# Reshaping a minibinder for an ATP phosphoribosyltransferase domain

The starting design is a 71-residue minibinder that pairs one of its strands with a strand of its target, an ATP phosphoribosyltransferase catalytic domain-containing protein from unclassified Candidatus Saccharibacteria. All structures and outcomes here come from computation, not experiment.

Target sequence: MLPFLIDENADIGFMGSDAYTEIEYTAEGLQTRFEPLGIKIGEMILAAKSGRVARYRRLLDDKQSLVSPMVATKYPVGSARFARERRYDISIKEMISVEAAVIGGECELMFDIRESGQTLKDNKLVIVARAGRVELGGICKDMNAWRMPFDEFKDCFGYNGGET

Starting design: PRVSDLEQLARYAYRARVEADGVRARIYVRLRPDDAGRLRPAEVFFKIPPEDRARAPTHLLAMVAALLAAP

Structure prediction before any mutation:
């Protein structure tokens, strides 16, 4: 958990919705608000080694399977939520170096943000499933003080407001 | 916008004092690897002294654009 929630350490913050998901329970308990700004910065994905994708798509869709593939991720909350929503049976292993874990065989899958896709290409990793848009948002406790700056930010950069 | 100094507090985070067009702020930045494996800013939080709080939205937009703009 980051020590820099808005309360005592900051007046305003900016973060991706991927990172906000990880702290959402704590942030809501501190009456902190997250305002999506309409700027896509990436997409959450599950990925596997090239050549293994069809295997894991079938495995994850098979509700009778007793095998739970290991997913490397630095997003334990977001990956668990995604798995629950899709009814995927996975085991989550929290770590920072997720590509290395898949390449080296420690984990079968990784769950991470995809921006340009260059890291996946460079490591011969391919998307198994897409878990949703990541967008930049503003975070604060005093929305009245910061509403106008967030609205101006959306007007300048978030033309597609309301897009998921 | 200008950055006046930097401090590193942890391998994946730093704190700095910044100044842009007379607006001062303390920032806390979290880093994450980009697609090429380089550490880039992923989150930024601002504490602005009360006497400098008359920040212009343009200054914050420039700072955020410099720190968190899409790759």
């Amino acid at each position: 958990m980051l020590p820099f929630l808005i309360d005592e350490n900051a007046d305003i913050g900016f973060m991706g919705s991927d990172a906000y998901t990880e702290i959402e329970y704590t942030a809501e308990g501190l009456q902190t608000r997250f305002e999506p700004l309409g700027i896509k910065i990436g997409e959450m994905i599950l990925a596997a080694k090239s050549g293994r994708v069809a295997r894991y798509r079938r495995l994850l869709d098979d509700k009778q399977s007793l095998v739970s593939p290991m997913v490397a991720t630095k997003y334990p909350v977001g990956s668990a939520r995604f798995a629950r929503e899709r009814r995927y049976d996975i085991s989550i292993k929290e770590m920072i170096s997720v590509e290395a874990a898949v390449i080296g065989g420690e984990c079968e899958l990784m769950f991470d943000i995809r921006e340009s896709g260059q890291t996946l290409k460079d490591n011969k990793l391919v998307i198994v499933a897409r878990a949703g848009r990541v967008e930049l948002g503003g975070i604060c406790k005093d929305m009245n003080a910061w509403r106008m700056p967030f609205d101006e930010f959306k007007d300048c950069f978030g033309y597609n407001g309301g897009e998921t | 916008p200008r950055v006046s100094d930097l401090e590193q507090l942890a391998r994946y985070a730093y704190r700095a004092r910044v100044e842009a067009d007379g607006v001062r702020a303390r920032i806390y930045v979290r880093l994450r690897p980009d697609d090429a494996g380089r550490l880039r800013p992923a989150e930024v939080f601002f504490k602005i002294p009360p006497e400098d709080r008359a920040r212009a939205p343009t200054h914050l937009l420039a700072m955020v654009a410099a720190l968190l703009a899409a790759p």

Binder Val44 and Phe46 make the pairing through backbone hydrogen bonds to target Phe14, Asp11 and Ile12. A binder helix rests against target Trp146 and Phe153, while binder Arg32 and Arg53 reach acidic side chains. Each mutant is built on the best design so far, the incumbent, and its replacements carry forward only if it takes over.

## Mutant 1

What is the predicted binding outcome of Asp35Phe with Pro57Arg?

A reduction. The binder's loop residue Asp35 hydrogen-bonds to target Ser116, which a phenyl ring cannot do, while helical Pro57 has no steady contact. The mutant cannot be placed reliably, and either replacement could be responsible.

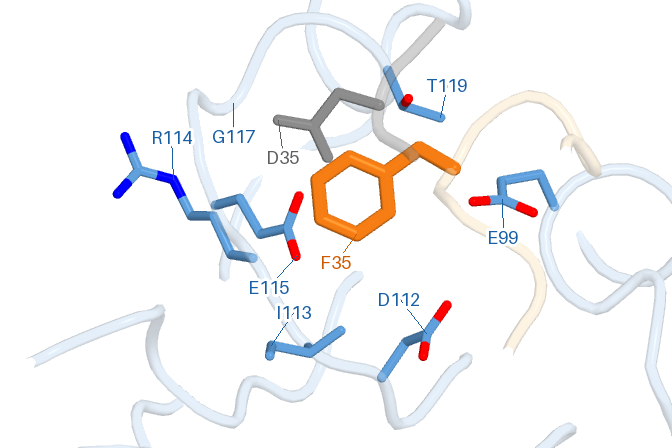
Asp35Phe overlaid on the earlier pose, old side chain gray and new orange, with target residues including Glu115 and Thr119 in blue. Only one of the repeated predictions is pictured each time, with dashes for its possible hydrogen bonds; the description keeps to bonds found in a majority of the models.

## Mutant 2

Is predicted binding preserved with Arg32Lys?

No, it is greatly reduced. Strand residue Arg32 forms salt bridges with target Asp18 and Glu115. Lysine keeps the charge yet yields no dependable pose, suggesting that arginine's reach and broad hydrogen-bonding tip matter.

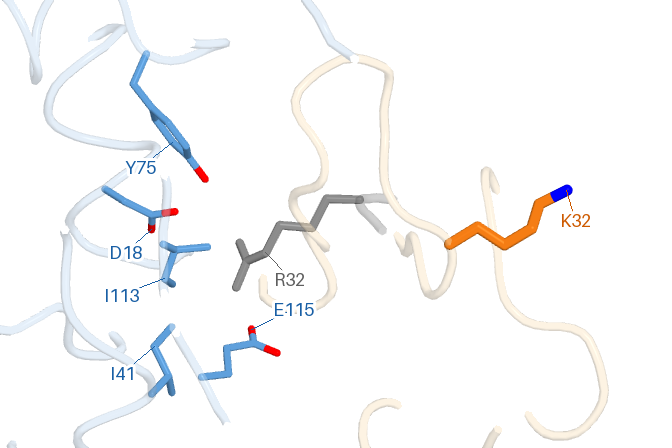
Arg32Lys overlaid on the earlier pose, near target Asp18 and Glu115.

## Mutant 3

Would Tyr28Phe tighten or loosen the modelled grip?

Tighten it, making this the incumbent. Both rings lie against target Phe4 from the same binder strand. The contact is unchanged, but shedding the hydroxyl may suit this nonpolar neighbor.

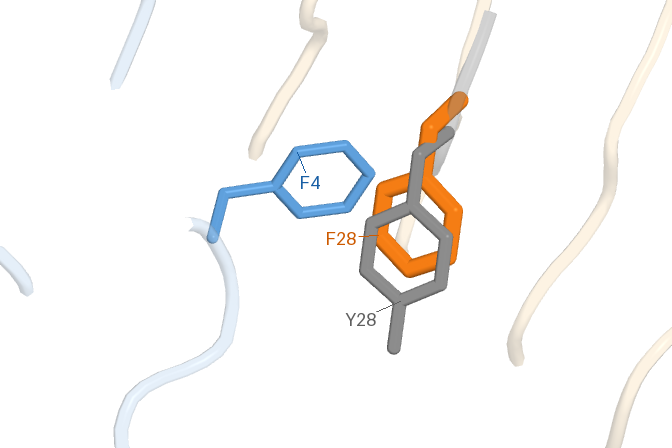
Tyr28Phe beside target Phe4.

## Mutant 4

Which way does predicted affinity move with Ala36Leu?

Sharply downward. Ala36 sits in a binder loop without a lasting target contact, and the leucine version has no trustworthy placement. The contacts do not explain the loss.

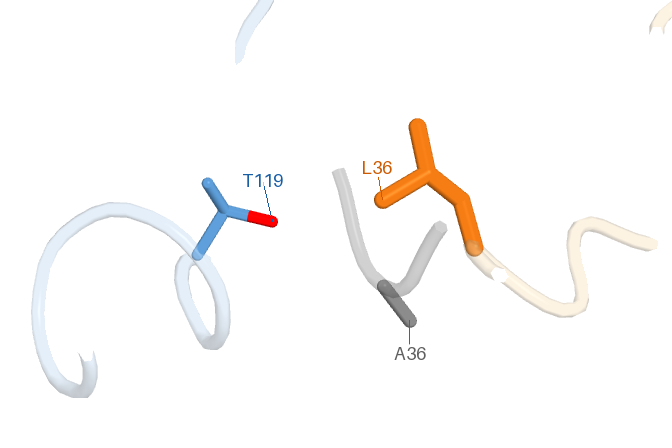
Ala36Leu overlaid on the earlier pose, near target Thr119.

## Mutant 5

What do Phe28Trp and Ala42Asn do to computed binding?

They reduce it greatly. Trp28 meets target Asn9 instead of Phe4. On the pairing strand, Asn42 loses alanine's faint contact with target Phe14, Met15 and Gly16. Either larger side chain may fit poorly.

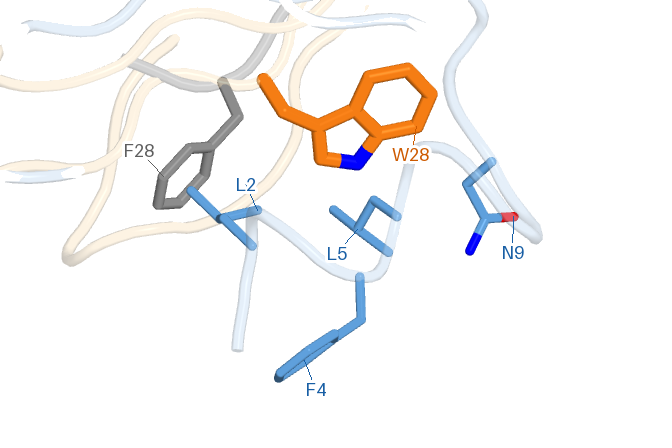
Phe28Trp near target Phe4 and Asn9.

## Mutant 6

Is binding expected to survive Asp35Thr with Phe45Tyr?

It falls steeply. Thr35 loses the loop's hydrogen bonds to target Ser116 and Gly117, and Tyr45, on the pairing strand, loses target Ile139. The binder shifts, and its Arg32 parts from target Glu115. Neither replacement can be singled out.

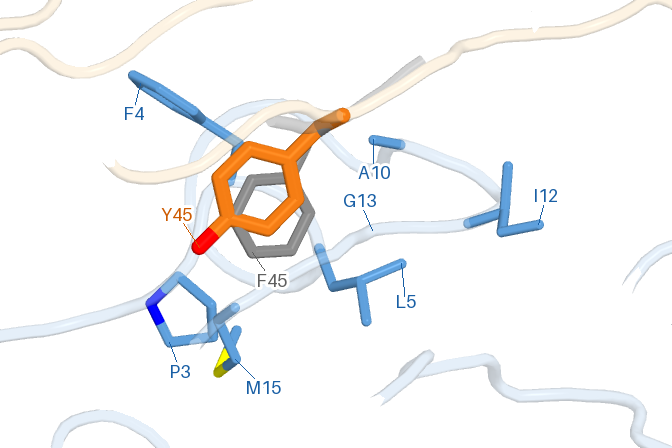
Phe45Tyr among target Phe4, Leu5, Ala10 and Met15.

## Mutant 7

Would Gly37Phe with Leu61Ile tighten or loosen the predicted grip?

Loosen it greatly, leaving the pose uncertain. Gly37 has no steady contact, while Leu61 rests on target Phe153 and Cys156. Losing glycine's flexibility or branching close to the helix backbone could strain the binder.

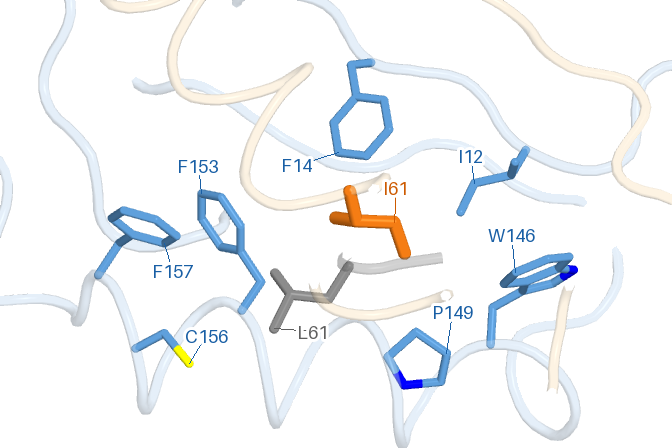
Leu61Ile near target Phe153 and Cys156.

## Mutant 8

Where does computed affinity go with Phe28His and Lys47Leu?

Far downward, with no reliable pose. Histidine puts a more polar ring at the position facing target Phe4, and leucine cannot keep Lys47's salt bridge to target Asp11. Either could be costly.

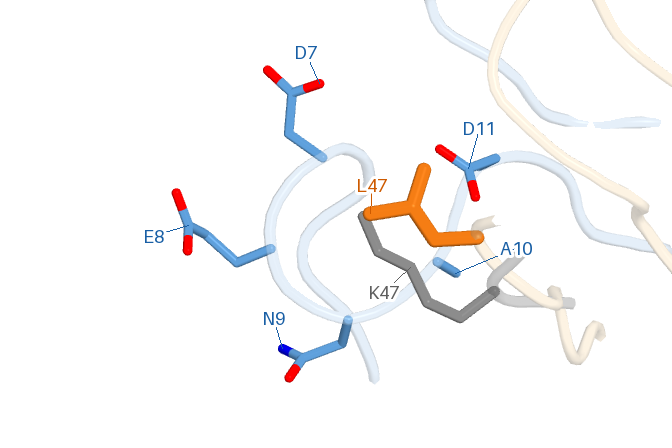
Lys47Leu overlaid on the earlier pose, near target Ala10 and Asp11.

## Mutant 9

What is the predicted outcome of Arg26Leu, Arg53Lys and Pro71Leu?

An improvement, and all three carry forward. Unlike arginine, strand residue Leu26 settles against target Phe4 and Glu8. Helical Lys53 keeps the salt bridge to target Asp11, and terminal Leu71 makes no steady contact. Binder Phe28 also gains target Met1, and binder Ala56 gains target Trp146. Broader nonpolar packing may help, though no replacement is tested alone.

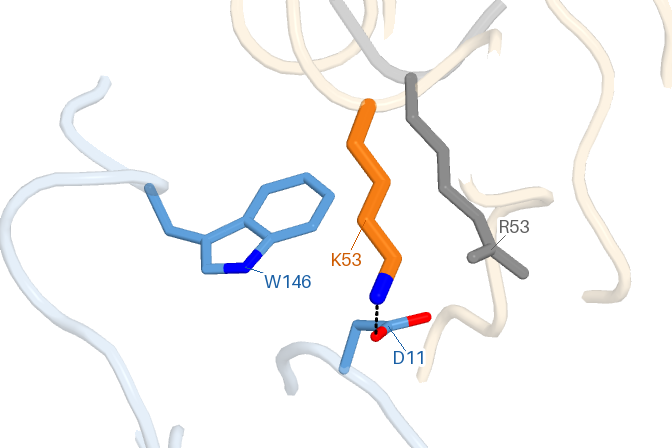
Arg53Lys beside target Asp11 and Trp146.

## Mutant 10

Is modelled binding preserved with Arg40Trp and Lys53Ile?

No, it drops sharply, and the placement is unclear. Strand residue Arg40 hydrogen-bonds to the backbone of target Gly158. Tryptophan may disrupt that bond, and isoleucine cannot form Lys53's salt bridge to target Asp11.

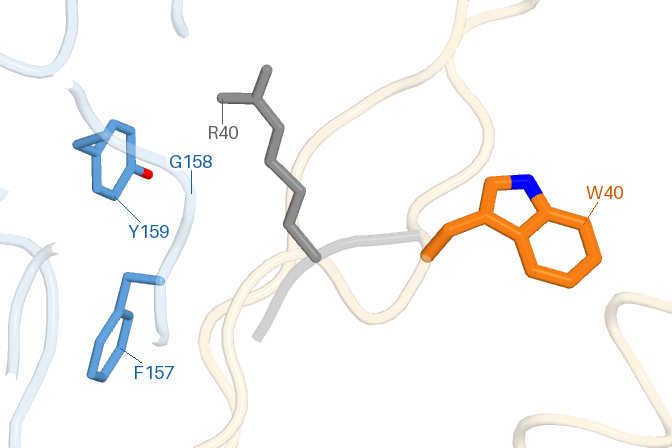
Arg40Trp overlaid on the earlier pose, near target Phe157, Gly158 and Tyr159.

## Mutant 11

Would Tyr12Gly with Val64Phe tighten or loosen the computed grip?

Loosen it. Helical Phe64 keeps valine's contacts with target Phe153 and Cys156 and adds Phe157, so its contacts do not explain the decline. Binder position 12 has no steady target contact, but glycine there might unsettle its loop.

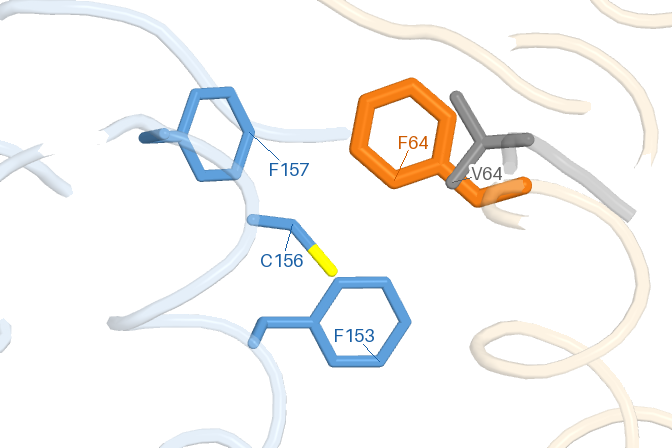
Val64Phe beside target Phe153, Cys156 and Phe157.

## Mutant 12

Which way does predicted affinity move with Pro41Ala, Ile48Met and Ala56Met?

Steeply downward. Ala41 keeps target Phe157 but loses Cys156. Both methionines still meet target Trp146, where they may be too bulky. Elsewhere, binder Arg15 and Leu26 leave target Phe4, and binder Phe46 leaves target Phe153.

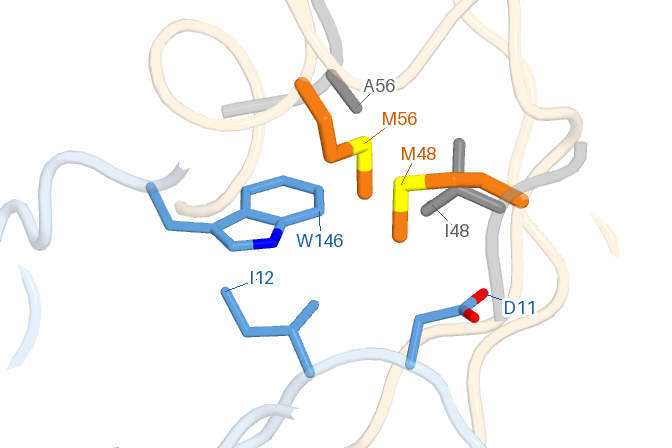
Ile48Met and Ala56Met near target Asp11, Ile12 and Trp146.

## Mutant 13

What is the computed binding outcome of Phe28Tyr with Arg30Glu?

A large reduction. Tyr28 keeps its packing and adds a hydrogen bond to target Met1's backbone, while binder position 30 only grazes that residue either way. Mutant 3 suggests the hydroxyl is unhelpful, and the charge reversal may add to the loss.

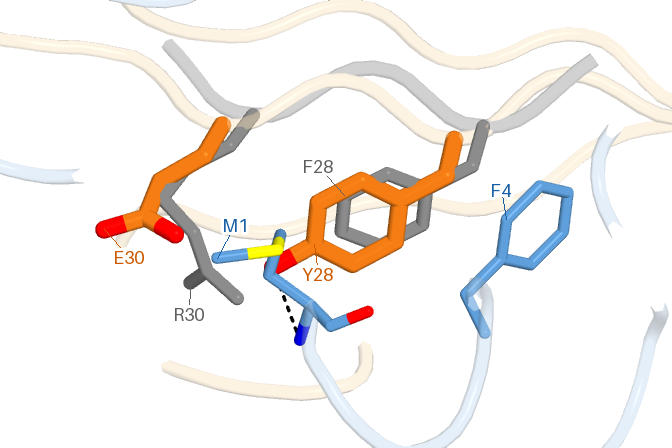
Phe28Tyr and Arg30Glu near target Met1 and Phe4.

## Mutant 14

Does predicted binding hold up with Asp35Glu and Leu61Ala?

No, it is reduced. Glu35 still bonds to target Ser116 and remains near the like-charged Glu115, but trades Thr119 for Gly117's backbone. Ala61 still touches target Glu152 and Phe153, probably over less surface. Binder Arg15 and Leu26 lose target Phe4.

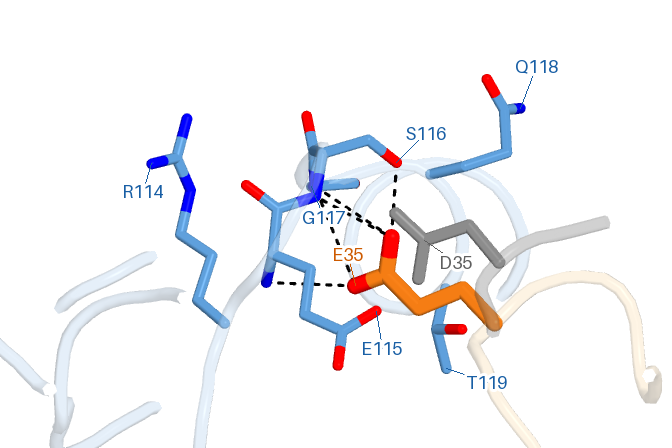
Asp35Glu beside target Glu115, Ser116, Gly117 and Thr119.

## Mutant 15

Would Arg32Asn with Phe46His tighten or loosen the modelled grip?

Loosen it greatly. Short, neutral Asn32 gives up the salt bridges to target Asp18 and Glu115 and the hydrogen bond to Tyr159. His46 retains the backbone pairing but loses target Phe14 and Phe153. Both losses plausibly matter.

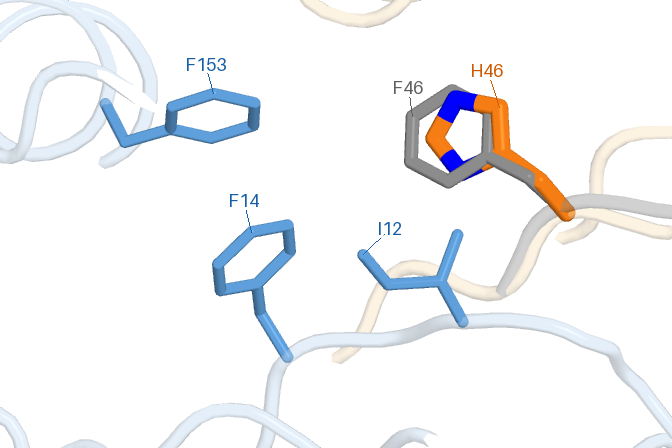
Phe46His near target Ile12, Phe14 and Phe153.

## Mutant 16

Where does expected affinity go with Val44Ala, Lys47Tyr and Ala56Gly?

Far downward, without a convincing pose. In the incumbent, Val44 touches target Phe157, Ala56 touches target Trp146, and Lys47 bonds to target Asn9's backbone. Trimming the nonpolar side chains and exchanging the lysine could weaken each site.

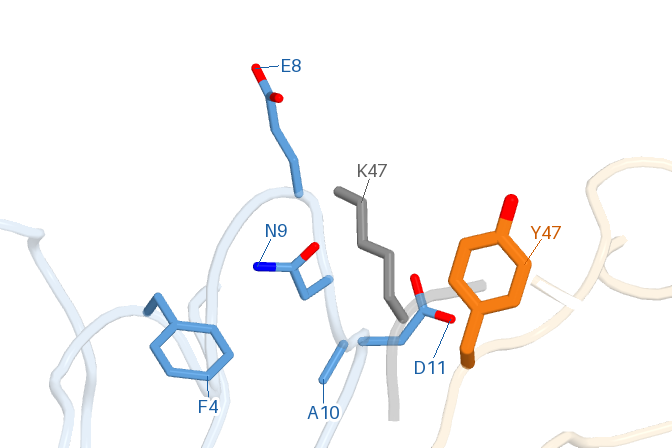
Lys47Tyr near target Asn9, Ala10 and Asp11.

## Mutant 17

What do Phe28Tyr and Phe45Asn do to predicted binding?

They reduce it sharply. Tyr28 comes away from target Met1 and Phe4, while Asn45 loses target Leu5, Gly13 and Ile139. A small amide seems a poor filler for this nonpolar pocket, though its effect is not isolated.

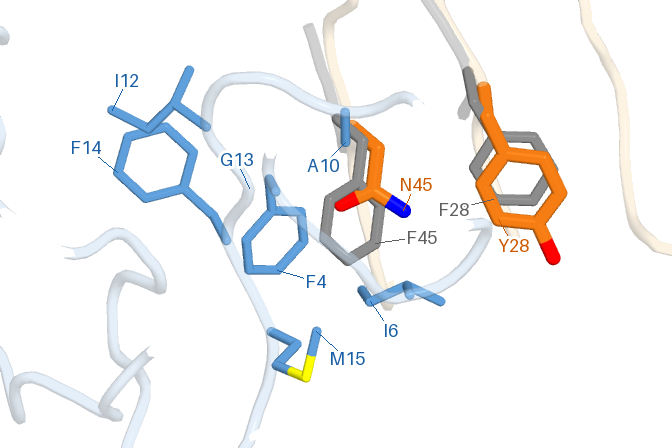
Phe45Asn and Phe28Tyr near target Phe4, Ala10 and Gly13.

## Mutant 18

Is computed binding preserved with Ile27Val and Val64Phe?

Preserved and improved, so both are kept. Val27 drops isoleucine's glancing contact with target Phe4. Phe64 again adds target Phe157, and binder Val44 gains packing against target Phe14, although binder Leu26 loses target Phe4. Mutant 11 shares Val64Phe and fares worse, so the accompanying replacement appears to matter.

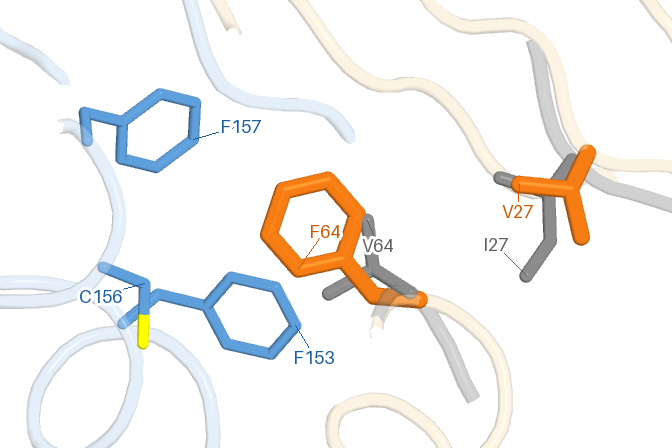
Val64Phe and Ile27Val, with target Phe153, Cys156 and Phe157.

## What does this target want from a binder?

Mutant 18 is the best design overall, predicted to bind far better than the start. It carries Arg26Leu, Ile27Val, Tyr28Phe, Arg53Lys, Val64Phe and Pro71Leu.

Final design: PRVSDLEQLARYAYRARVEADGVRALVFVRLRPDDAGRLRPAEVFFKIPPEDKARAPTHLLAMFAALLAAL

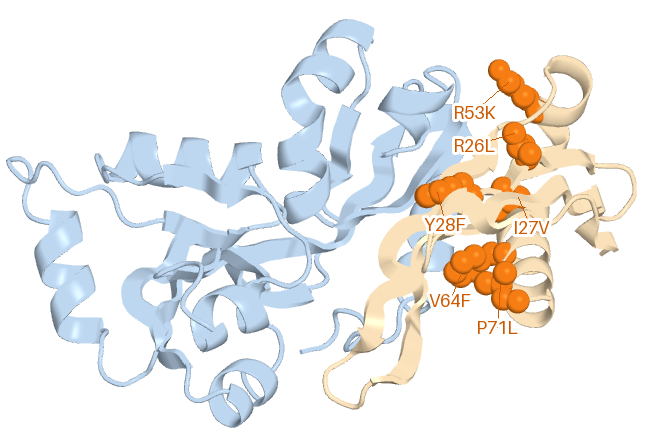
The final complex, target pale blue and binder pale orange, with changed side chains as orange spheres.

The predictions favor a paired strand flanked by nonpolar side chains. Binder Val44 and Phe46 hold the target's backbone, Phe45 fills the pocket by target Ala10 and Ile139, and the ring of Phe46 covers target Ile12 and Phe153. On the binder helix, Leu60, Leu61 and Phe64 gather around target Phe153, while binder Ile48 and Ala56 meet target Trp146. Phenylalanine fares best at binder position 28.

Around that core, they favor binder Arg32 for target Glu115, binder Asp35 for target Ser116, and a positive charge at binder position 53 for target Asp11. They disfavor lysine at binder position 32 and leucine at 36, each tested alone. With less certainty, since the evidence comes from combined replacements, they also disfavor polar side chains at 45 and 46 and smaller ones at 44, 56 and 61.